# Design review: a helical minibinder against Ycf3

An arginine stood out at this site on Ycf3, a long, positively charged side chain next to a stretch of hydrophobic helical surface. The target came from Teleostei, and its sequence may represent a single domain of the protein. The binder was an 88-residue minibinder.

Target sequence: MISEIINRSFQINPLHVHFVFNMKESEGFFLNALKINPSAASCHGNLAVLYHRWGKLDLAKKHYEMSLKLDPNAPGTKENYNMLRRKLEQQQRKTIV

Starting design: MSEFREAVERFDAIYDYYREELRKVDSPEEFEDLMEDAKLDYNIEKGAAVAKLALRGDPDLPEIVRLLNERQLKYMEALREIWREKQR

The predicted pose of the binder on its target:
Amino acid sequence: MISEIINRSFQINPLHVHFVFNMKESEGFFLNALKINPSAASCHGNLAVLYHRWGKLDLAKKHYEMSLKLDPNAPGTKENYNMLRRKLEQQQRKTIV
Amino acid sequence: MSEFREAVERFDAIYDYYREELRKVDSPEEFEDLMEDAKLDYNIEKGAAVAKLALRGDPDLPEIVRLLNERQLKYMEALREIWREKQR
């Protein structure tokens, strides 16, 4: 019964329902990990990616910057941060239309 | 090990989702936005699986990370191939 509910959630796969369900679960997990170790660069990096995809771009920016402060050599984090900056520029251009 | 299998299933589901969304995309800008979203979705699922495995001290974690990275790269390449085919 529980597995049936989980399968229905993933098999429905409408964009809105899929992202909301998975993002809240992942957010809770990484926030709890940060309560245990506030200096975990990987947790900040994971939260940054999550908020970036979710569209919470101010939160994403803060967590990317914290992750890079804690581990400047983390693979992929700088690249993802640059992707965020391009997305912010795109949103600014669409507003000017 | 169930975290690894779940991550693989989610990676496969991400590919299936973006393959269908790509059919609706007509401009290079929309394509690049879709690929960025796909990359972020893979990174979310990979990050969650890695963190869960690390918490239980799974000794296979480095190999699991390598396998997940390879799977992501293969799927991202497959999506780009679909786009190239669409442009013929």

Every structure and outcome here reflects how a computational model saw the interface, and none was measured in a laboratory.

The arginine was the target's R53. In the starting design it was surrounded by D37, L40, D41 and I44 from the binder's second helix, with Y18 reaching over from the first. Toward one end of the second helix, the binder's E36 and K39 formed salt bridges with the target's R86 and E79. Toward the other, its A51, K52 and L55 lay against the target's F29.

A script chose the edits. Each mutant was made from the best design so far, called the reference, and compared with it.

## The surroundings of target R53

The first mutant combined Y18R and G47K. The binder's Y18 had hydrogen-bonded to target R53, while G47, on the second helix, had only grazed target F30 and N46. The pair was predicted to weaken binding greatly, and the starting design remained the reference. The mutant could not be placed reliably on the target. An arginine at 18 may have been repelled by R53, and a lysine may not have fitted where glycine had no side chain, but the two effects could not be separated.

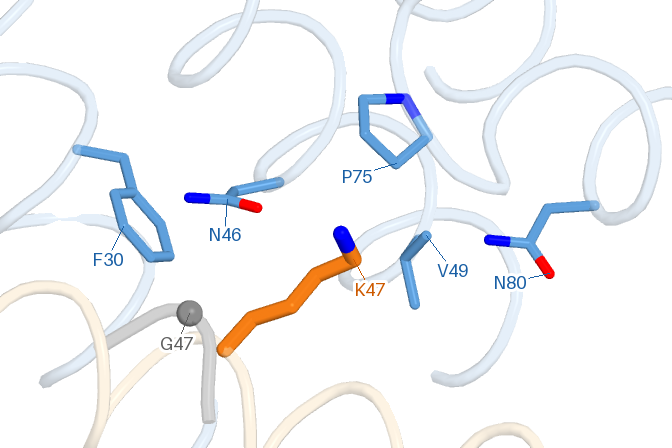
G47K is shown with the old residue in gray, the new side chain in orange, and target residues including F30, N46 and V49 in blue. Only one of the repeated predictions is pictured each time, with dashes for its possible hydrogen bonds; the text counts only contacts that most of the models share.

L40F replaced a binder leucine that had nestled among the target's V49, H52, R53 and M83. Predicted binding was far weaker, and the edit was dropped. No dependable arrangement of the complex emerged. Phenylalanine is also hydrophobic, so the likely problem was shape, with a broad, rigid ring entering a space that suited a smaller, branched side chain.

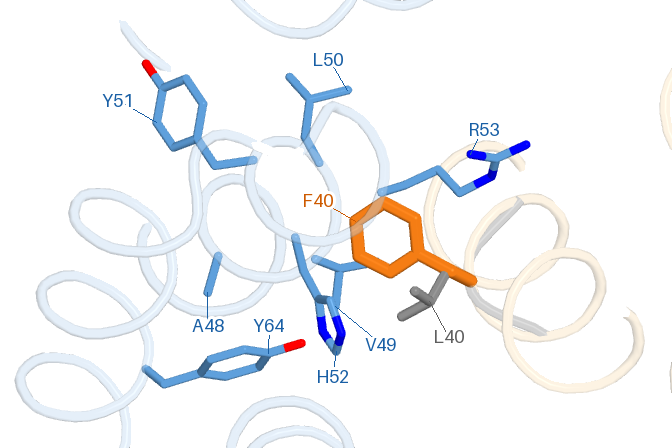
L40F is laid onto the earlier design's pose, near target V49, H52, R53 and Y64.

One helical turn earlier, D37Y changed an aspartate that had rested against target R53. It was predicted to weaken binding and was not kept. The tyrosine still touched R53 and added a hydrogen bond to target K87, while the binder's R10 gained one to target H18. These contacts did not explain the decline, although a bulky ring may have been awkward beside the arginine.

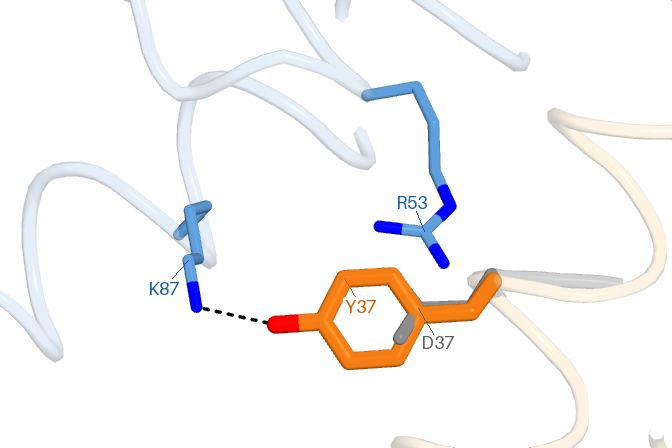
D37Y is shown with target R53 and K87.

D33N and D41P came together on the second helix. D33 had made no lasting contact with the target, whereas D41 had lain against target R53 and formed a salt bridge with it. A large weakening of binding was predicted, so the reference stood. The binder's position became too uncertain to read contacts from. D41P was the more plausible cause, since proline removes both the charge and a backbone hydrogen bond of the helix, but it was not tested alone.

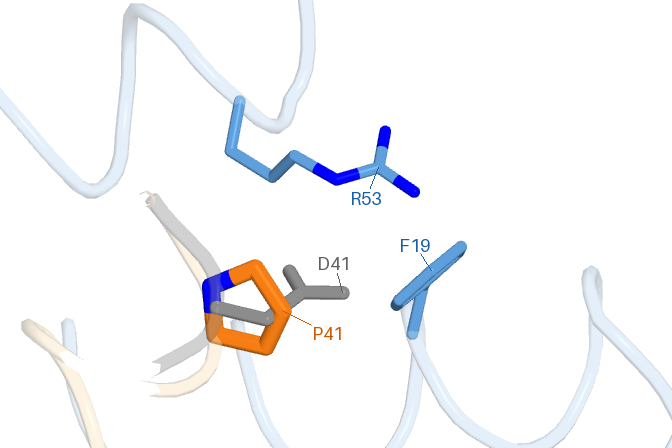
D41P is overlaid on the earlier design's pose, beside target F19 and R53.

## The aromatic patch at target F29 and F30

A48I enlarged a second-helix alanine that had only just reached the target's F29 and F30. The edit was predicted to strengthen binding, and this mutant became the reference. The isoleucine settled against F30, and the binder shifted on the target. The larger hydrophobic side chain probably covered aromatic surface that a methyl group had left exposed. I48 was carried forward.

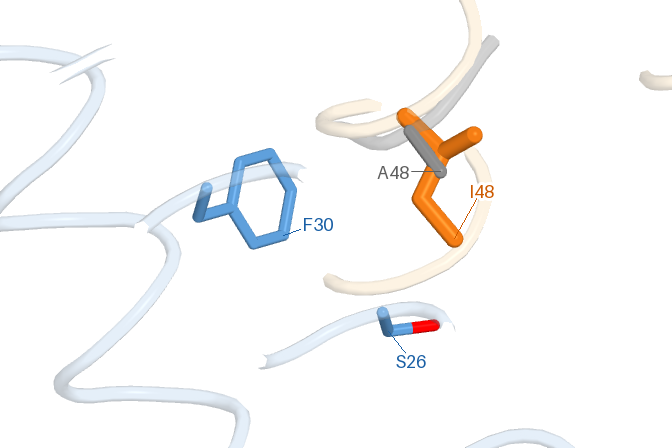
A48I is shown with target S26 and F30.

## The middle of the interface and the binder's first helix

R10Y was paired with L40Q. R10, on the first helix, had no steady partner on the target, and L40 had occupied the hollow formed by target V49, H52, R53 and M83. Together they were predicted to weaken binding severely, and neither was retained. The model found no convincing placement for this mutant. Burying a polar amide in place of leucine could account for that, though a contribution from R10Y could not be excluded.

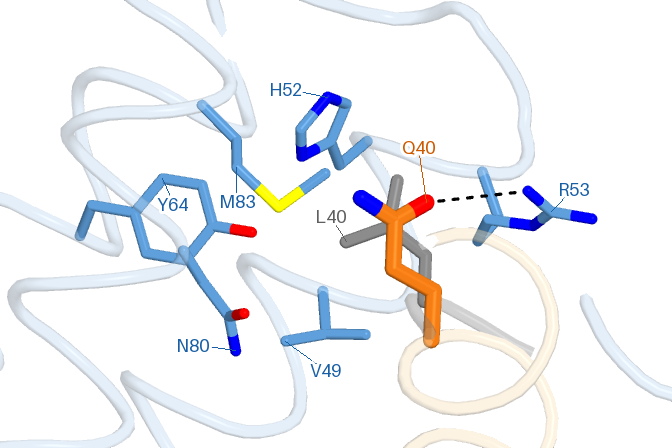
L40Q is shown among target residues including V49, H52, R53 and M83.

The next mutant carried Y18P and E45L. Y18 had supplied its hydrogen bond to target R53, and E45, on the second helix, had not consistently touched the target. Binding was predicted to weaken, leaving the reference in place. The proline made no lasting contact and the binder moved, bringing its L45 and F11 against target F10 and its F4 against target I2. These new hydrophobic contacts apparently did not make up for the lost hydrogen bond or for a possible distortion of the first helix by proline.

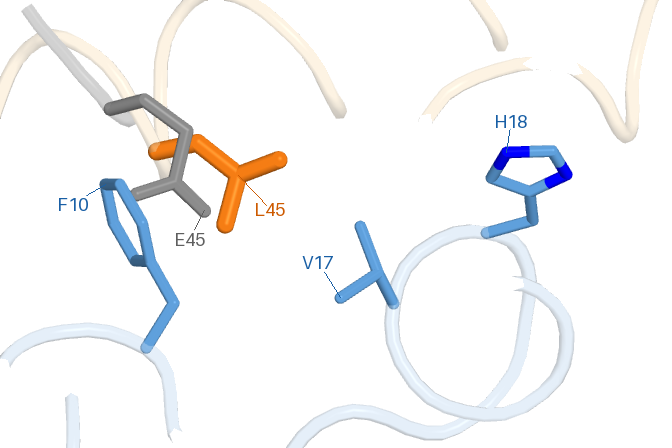
E45L is shown with target F10, V17 and H18.

K39Q and I44V altered the middle of the second helix. K39 had formed a salt bridge with target E79, and I44 had pressed against target V49, L50 and R53. The combination was predicted to weaken binding and was set aside. Q39 found no steady partner, while V44 kept the isoleucine's neighbors. In the shifted complex, the binder's D33 and E36 paired with target R86, but its L40 lost touch with target V49. Looser central packing or the loss of the lysine could each have contributed.

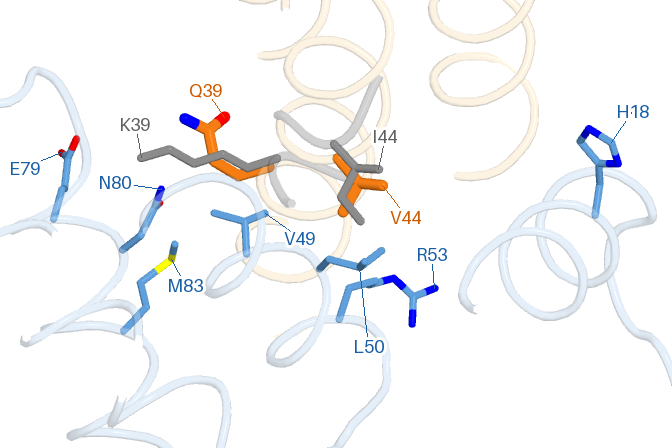
I44V and K39Q are shown with target residues including V49, L50, R53 and E79.

N43Q was then combined with I44L. The binder's N43 had brushed target V49 and N80, next to the place where I44 met target V49, L50 and R53. Predicted binding stayed about the same, and the reference was kept. The binder shifted, Q43 hydrogen-bonded to N80, L44 retained only L50, and the binder's E36 formed a salt bridge with target R86. The polar gains may have offset the reduced packing, or both edits may have mattered little.

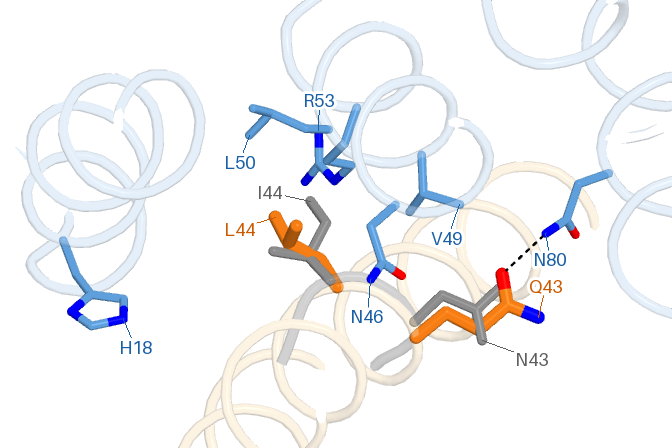
I44L and N43Q are shown with target residues including V49, L50, R53 and N80.

D37W put tryptophan in place of the aspartate that had leaned on target R53. It was predicted to weaken binding sharply and was discarded. The ring still lay against R53, but the binder shifted and its Y18 lost the hydrogen bond to that arginine. Taken with the milder decline for D37Y, this suggested that large rings at position 37 crowded the side chains gathered around R53.

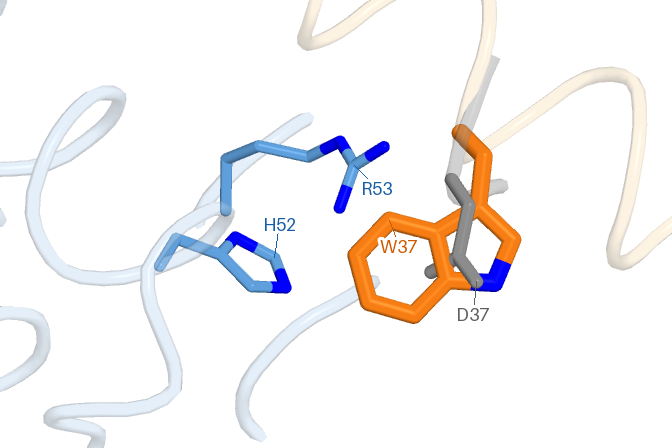
D37W is shown beside target H52 and R53.

A13E and R23K changed first-helix residues that had no sustained contact with the target. The prediction showed essentially no change in binding, and neither edit was adopted. Neither new side chain engaged the target, which probably explained the indifference. The salt bridge from binder E36 to target R86 appeared here too. Having turned up in both unchanged and poorer mutants, it seemed a poor guide to the outcome.

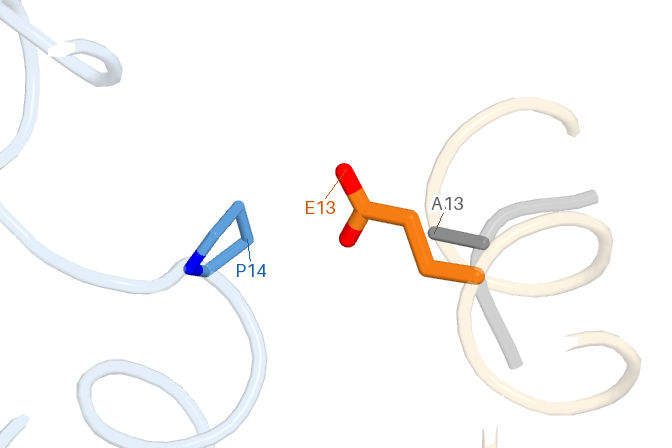
A13E is shown with target P14.

D41T, made alone, replaced the aspartate that had both touched target R53 and paired with its charge. Binding was predicted to be much weaker, so D41 stayed. Threonine still hydrogen-bonded to R53, but the salt bridge was gone and the binder moved. A neutral hydroxyl was apparently a poor substitute for a carboxylate, a reading that also fitted the mutant containing D41P. Neither threonine nor proline favors a helix, so backbone effects may have played a part as well.

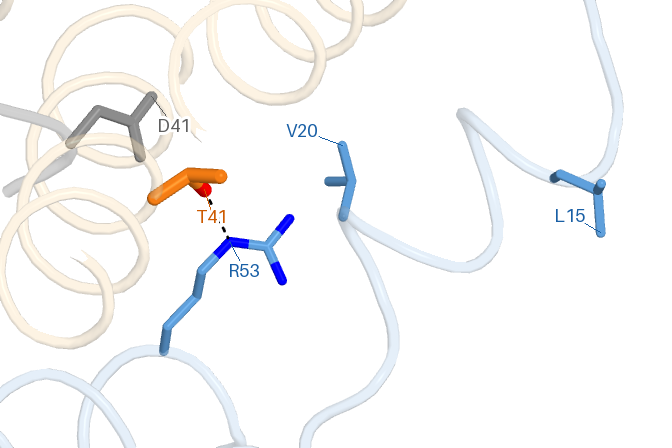
D41T is shown with target L15, V20 and R53.

L40D introduced an acid where the binder's leucine had sat among target V49, H52, R53 and M83. This was predicted to weaken binding by a wide margin, and the reference was unchanged. No trustworthy bound structure resulted. Although R53 was close, any attraction to it was probably outweighed by the lost hydrophobic contact and the cost of burying a charge. Adjacent binder positions thus seemed to use the same arginine differently, 40 through nonpolar contact and 41 through charge.

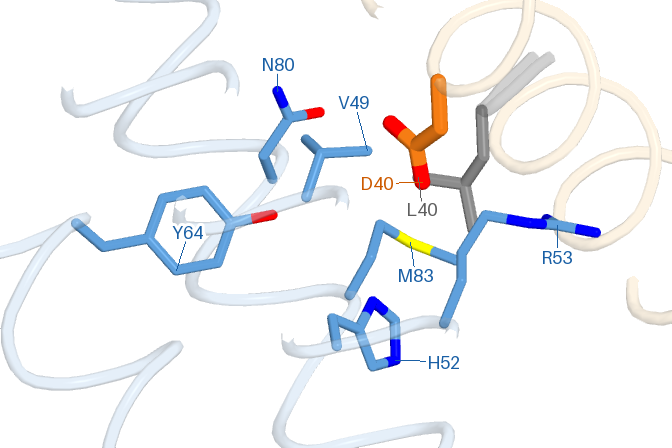
L40D is shown among target residues including V49, H52, R53 and M83.

## The surface around target F29 and N46

R10K and A51T were made together. R10 had lacked a regular contact with the target, and A51, farther along the second helix than I48, had rested on target F29. The pair was predicted to strengthen binding, and both edits joined I48 in the new reference. T51 kept the contact with F29 and added a hydrogen bond to target N46. The binder's I48 now also lay against F29, and its L55 against target I36.

Threonine offers both a methyl group and a hydroxyl, which plausibly suited a spot between an aromatic ring and an amide. Since K10 made no steady contact, A51T was the likelier source of the gain, but no mutant isolated it.

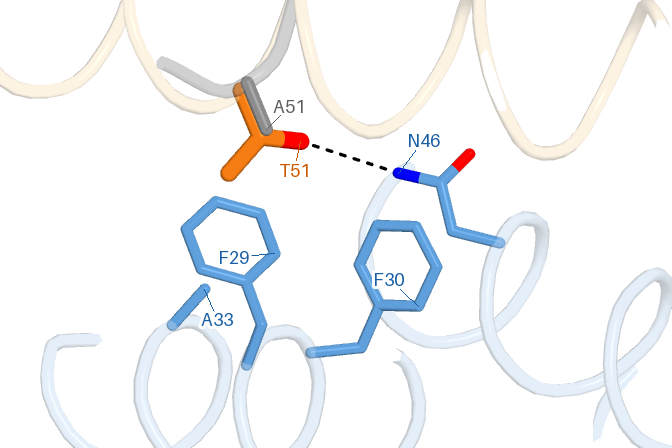
A51T is shown with target F29, F30, A33 and N46.

## The hollow beside target V49

L40M and I44T changed the central hydrophobic pair. L40 had contacted target V49, H52, R53 and M83, and I44 had covered target V49, L50 and R53. The edits were predicted to weaken binding greatly and were not carried forward. Methionine stayed in the hollow, exchanging M83 for target N80, but threonine only skimmed target S26, F30, V49 and L50. The binder's E36 gained a hydrogen bond to target H52 and a salt bridge to target K87, evidently without compensating. The contacts pointed toward lost hydrophobic packing at position 44, although methionine may have carried its own cost.

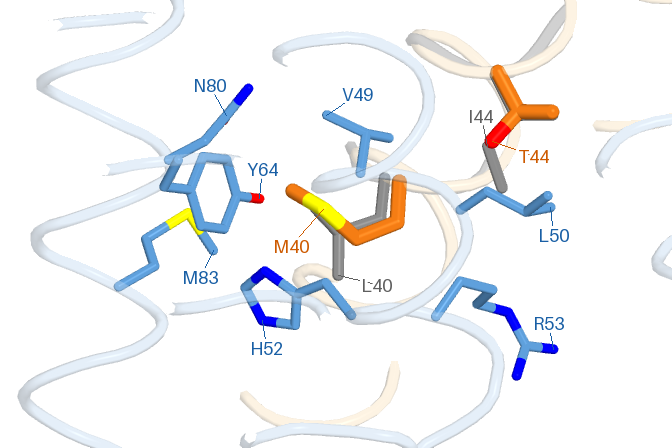
L40M and I44T are shown with target residues including V49, L50, H52, R53 and M83.

## The rim around target M83 and the binder's periphery

A13E was tried again, now with E36D. In this reference the binder's A13 had lightly touched target L15, while E36 had lain against target M83 and formed a salt bridge with target R86. Binding was predicted to remain much the same, and the reference stood. E13 made fuller contact with L15, and the shorter D36 kept M83 but lost the salt bridge. Either that bridge contributed little or the added contact at 13 balanced its loss.

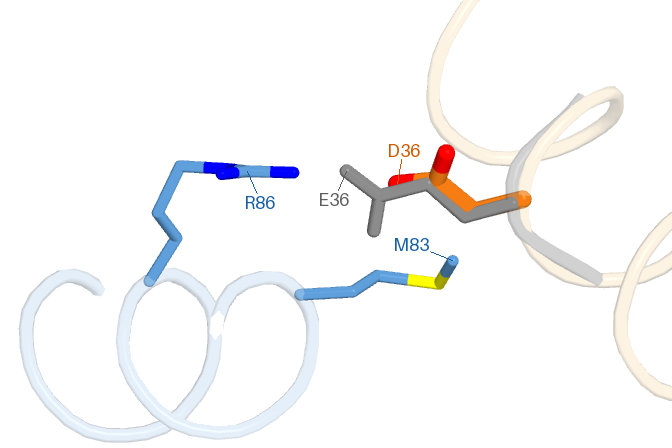
E36D is shown with target M83 and R86.

D33E and D37Q edited neighboring turns of the second helix. D33 had no consistent partner, and D37 had rested against target R53. Little change in binding was predicted, so both aspartates stayed. E33 came just within reach of target K87, and Q37 preserved the contact with R53. Position 37 therefore seemed not to require a negative charge, which supported bulk as the difficulty with tyrosine and tryptophan.

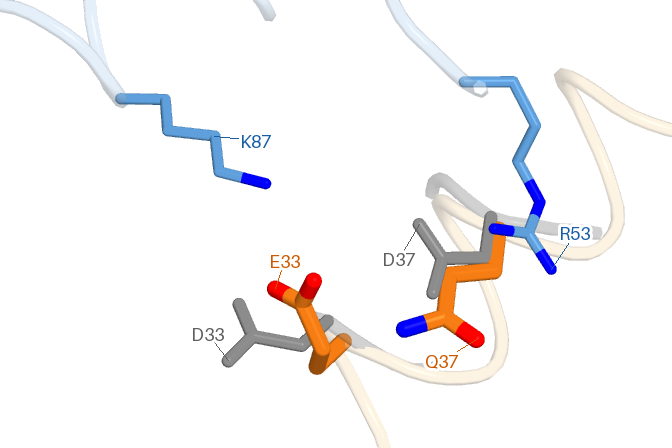
D37Q and D33E are shown with target R53 and K87.

Y17I was combined with K39Y. Y17, on the first helix, had made glancing contact with target H16. K39 had formed a salt bridge with target E79, hydrogen-bonded to target N80 and lain along target M83. Predicted binding held about level, and the edits were not adopted. I17 settled against target F19, while Y39 gave up the salt bridge, kept a hydrogen bond to N80 and rested on both N80 and M83. Tyrosine may have preserved enough of the lysine's role, unlike the earlier glutamine, though each came with a second edit.

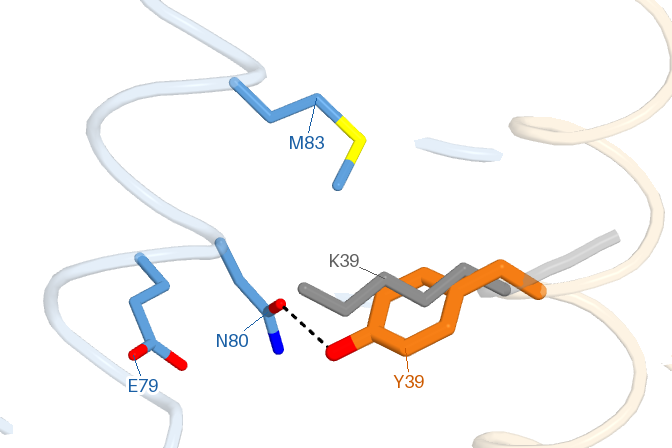
K39Y is shown with target E79, N80 and M83.

K24Q removed a positive charge from a first-helix position that had not engaged the target. It was predicted to leave binding essentially unchanged, and the reference was retained. The glutamine also stayed clear of the target, probably too far away to matter.

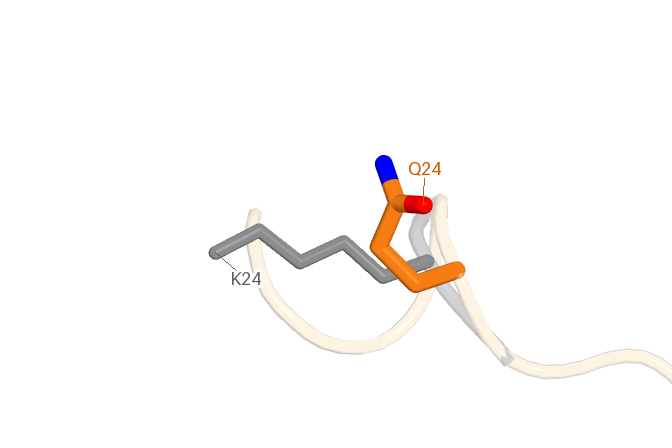
K24Q is shown with no target residue close enough to be drawn.

## The interface as a whole

The best design overall carried R10K, A48I and A51T, and it was predicted to bind far more strongly than the starting design. Its interface was modelled with confidence.

Final design: MSEFREAVEKFDAIYDYYREELRKVDSPEEFEDLMEDAKLDYNIEKGIAVTKLALRGDPDLPEIVRLLNERQLKYMEALREIWREKQR

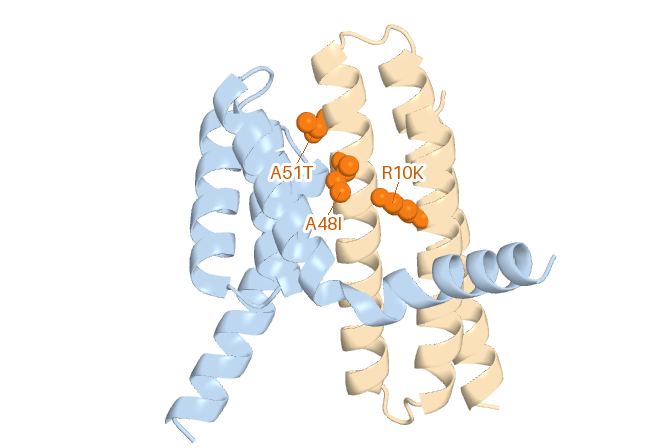
The whole final complex is shown with the target in pale blue, the binder in pale orange, and the side chains that differ from the start as orange spheres.

The predictions favored a binder whose second helix placed aliphatic side chains at the center of the site. Leucine at 40, among target V49, H52, R53 and M83, was the clearest preference. Phenylalanine and aspartate were each very costly alone, and the double mutants containing glutamine or methionine also fared far worse. Position 44 was best left as isoleucine. Leucine was tolerated there alongside N43Q, whereas the mutants containing valine or threonine lost ground.

Around target R53, the predictions favored aspartate at binder position 41 for the salt bridge and a modestly sized side chain, such as aspartate or glutamine, at 37. They also leaned toward keeping the hydrogen bond from binder Y18, although that residue was only edited in pairs. At the target's F29 and F30, they favored isoleucine over alanine at binder position 48 and, with less direct evidence, threonine at 51 to reach target N46.

The changes to avoid, by these predictions, were aromatic rings at binder positions 37 and 40, polar side chains in the hydrophobic center, and loss of the acid at 41. Prolines within the helices and lysine in place of G47 were also suspect, on the evidence of double mutants. The salt bridges to target E79 and R86 appeared replaceable, and the edits tried at binder positions 13, 23 and 24 brought no predicted benefit.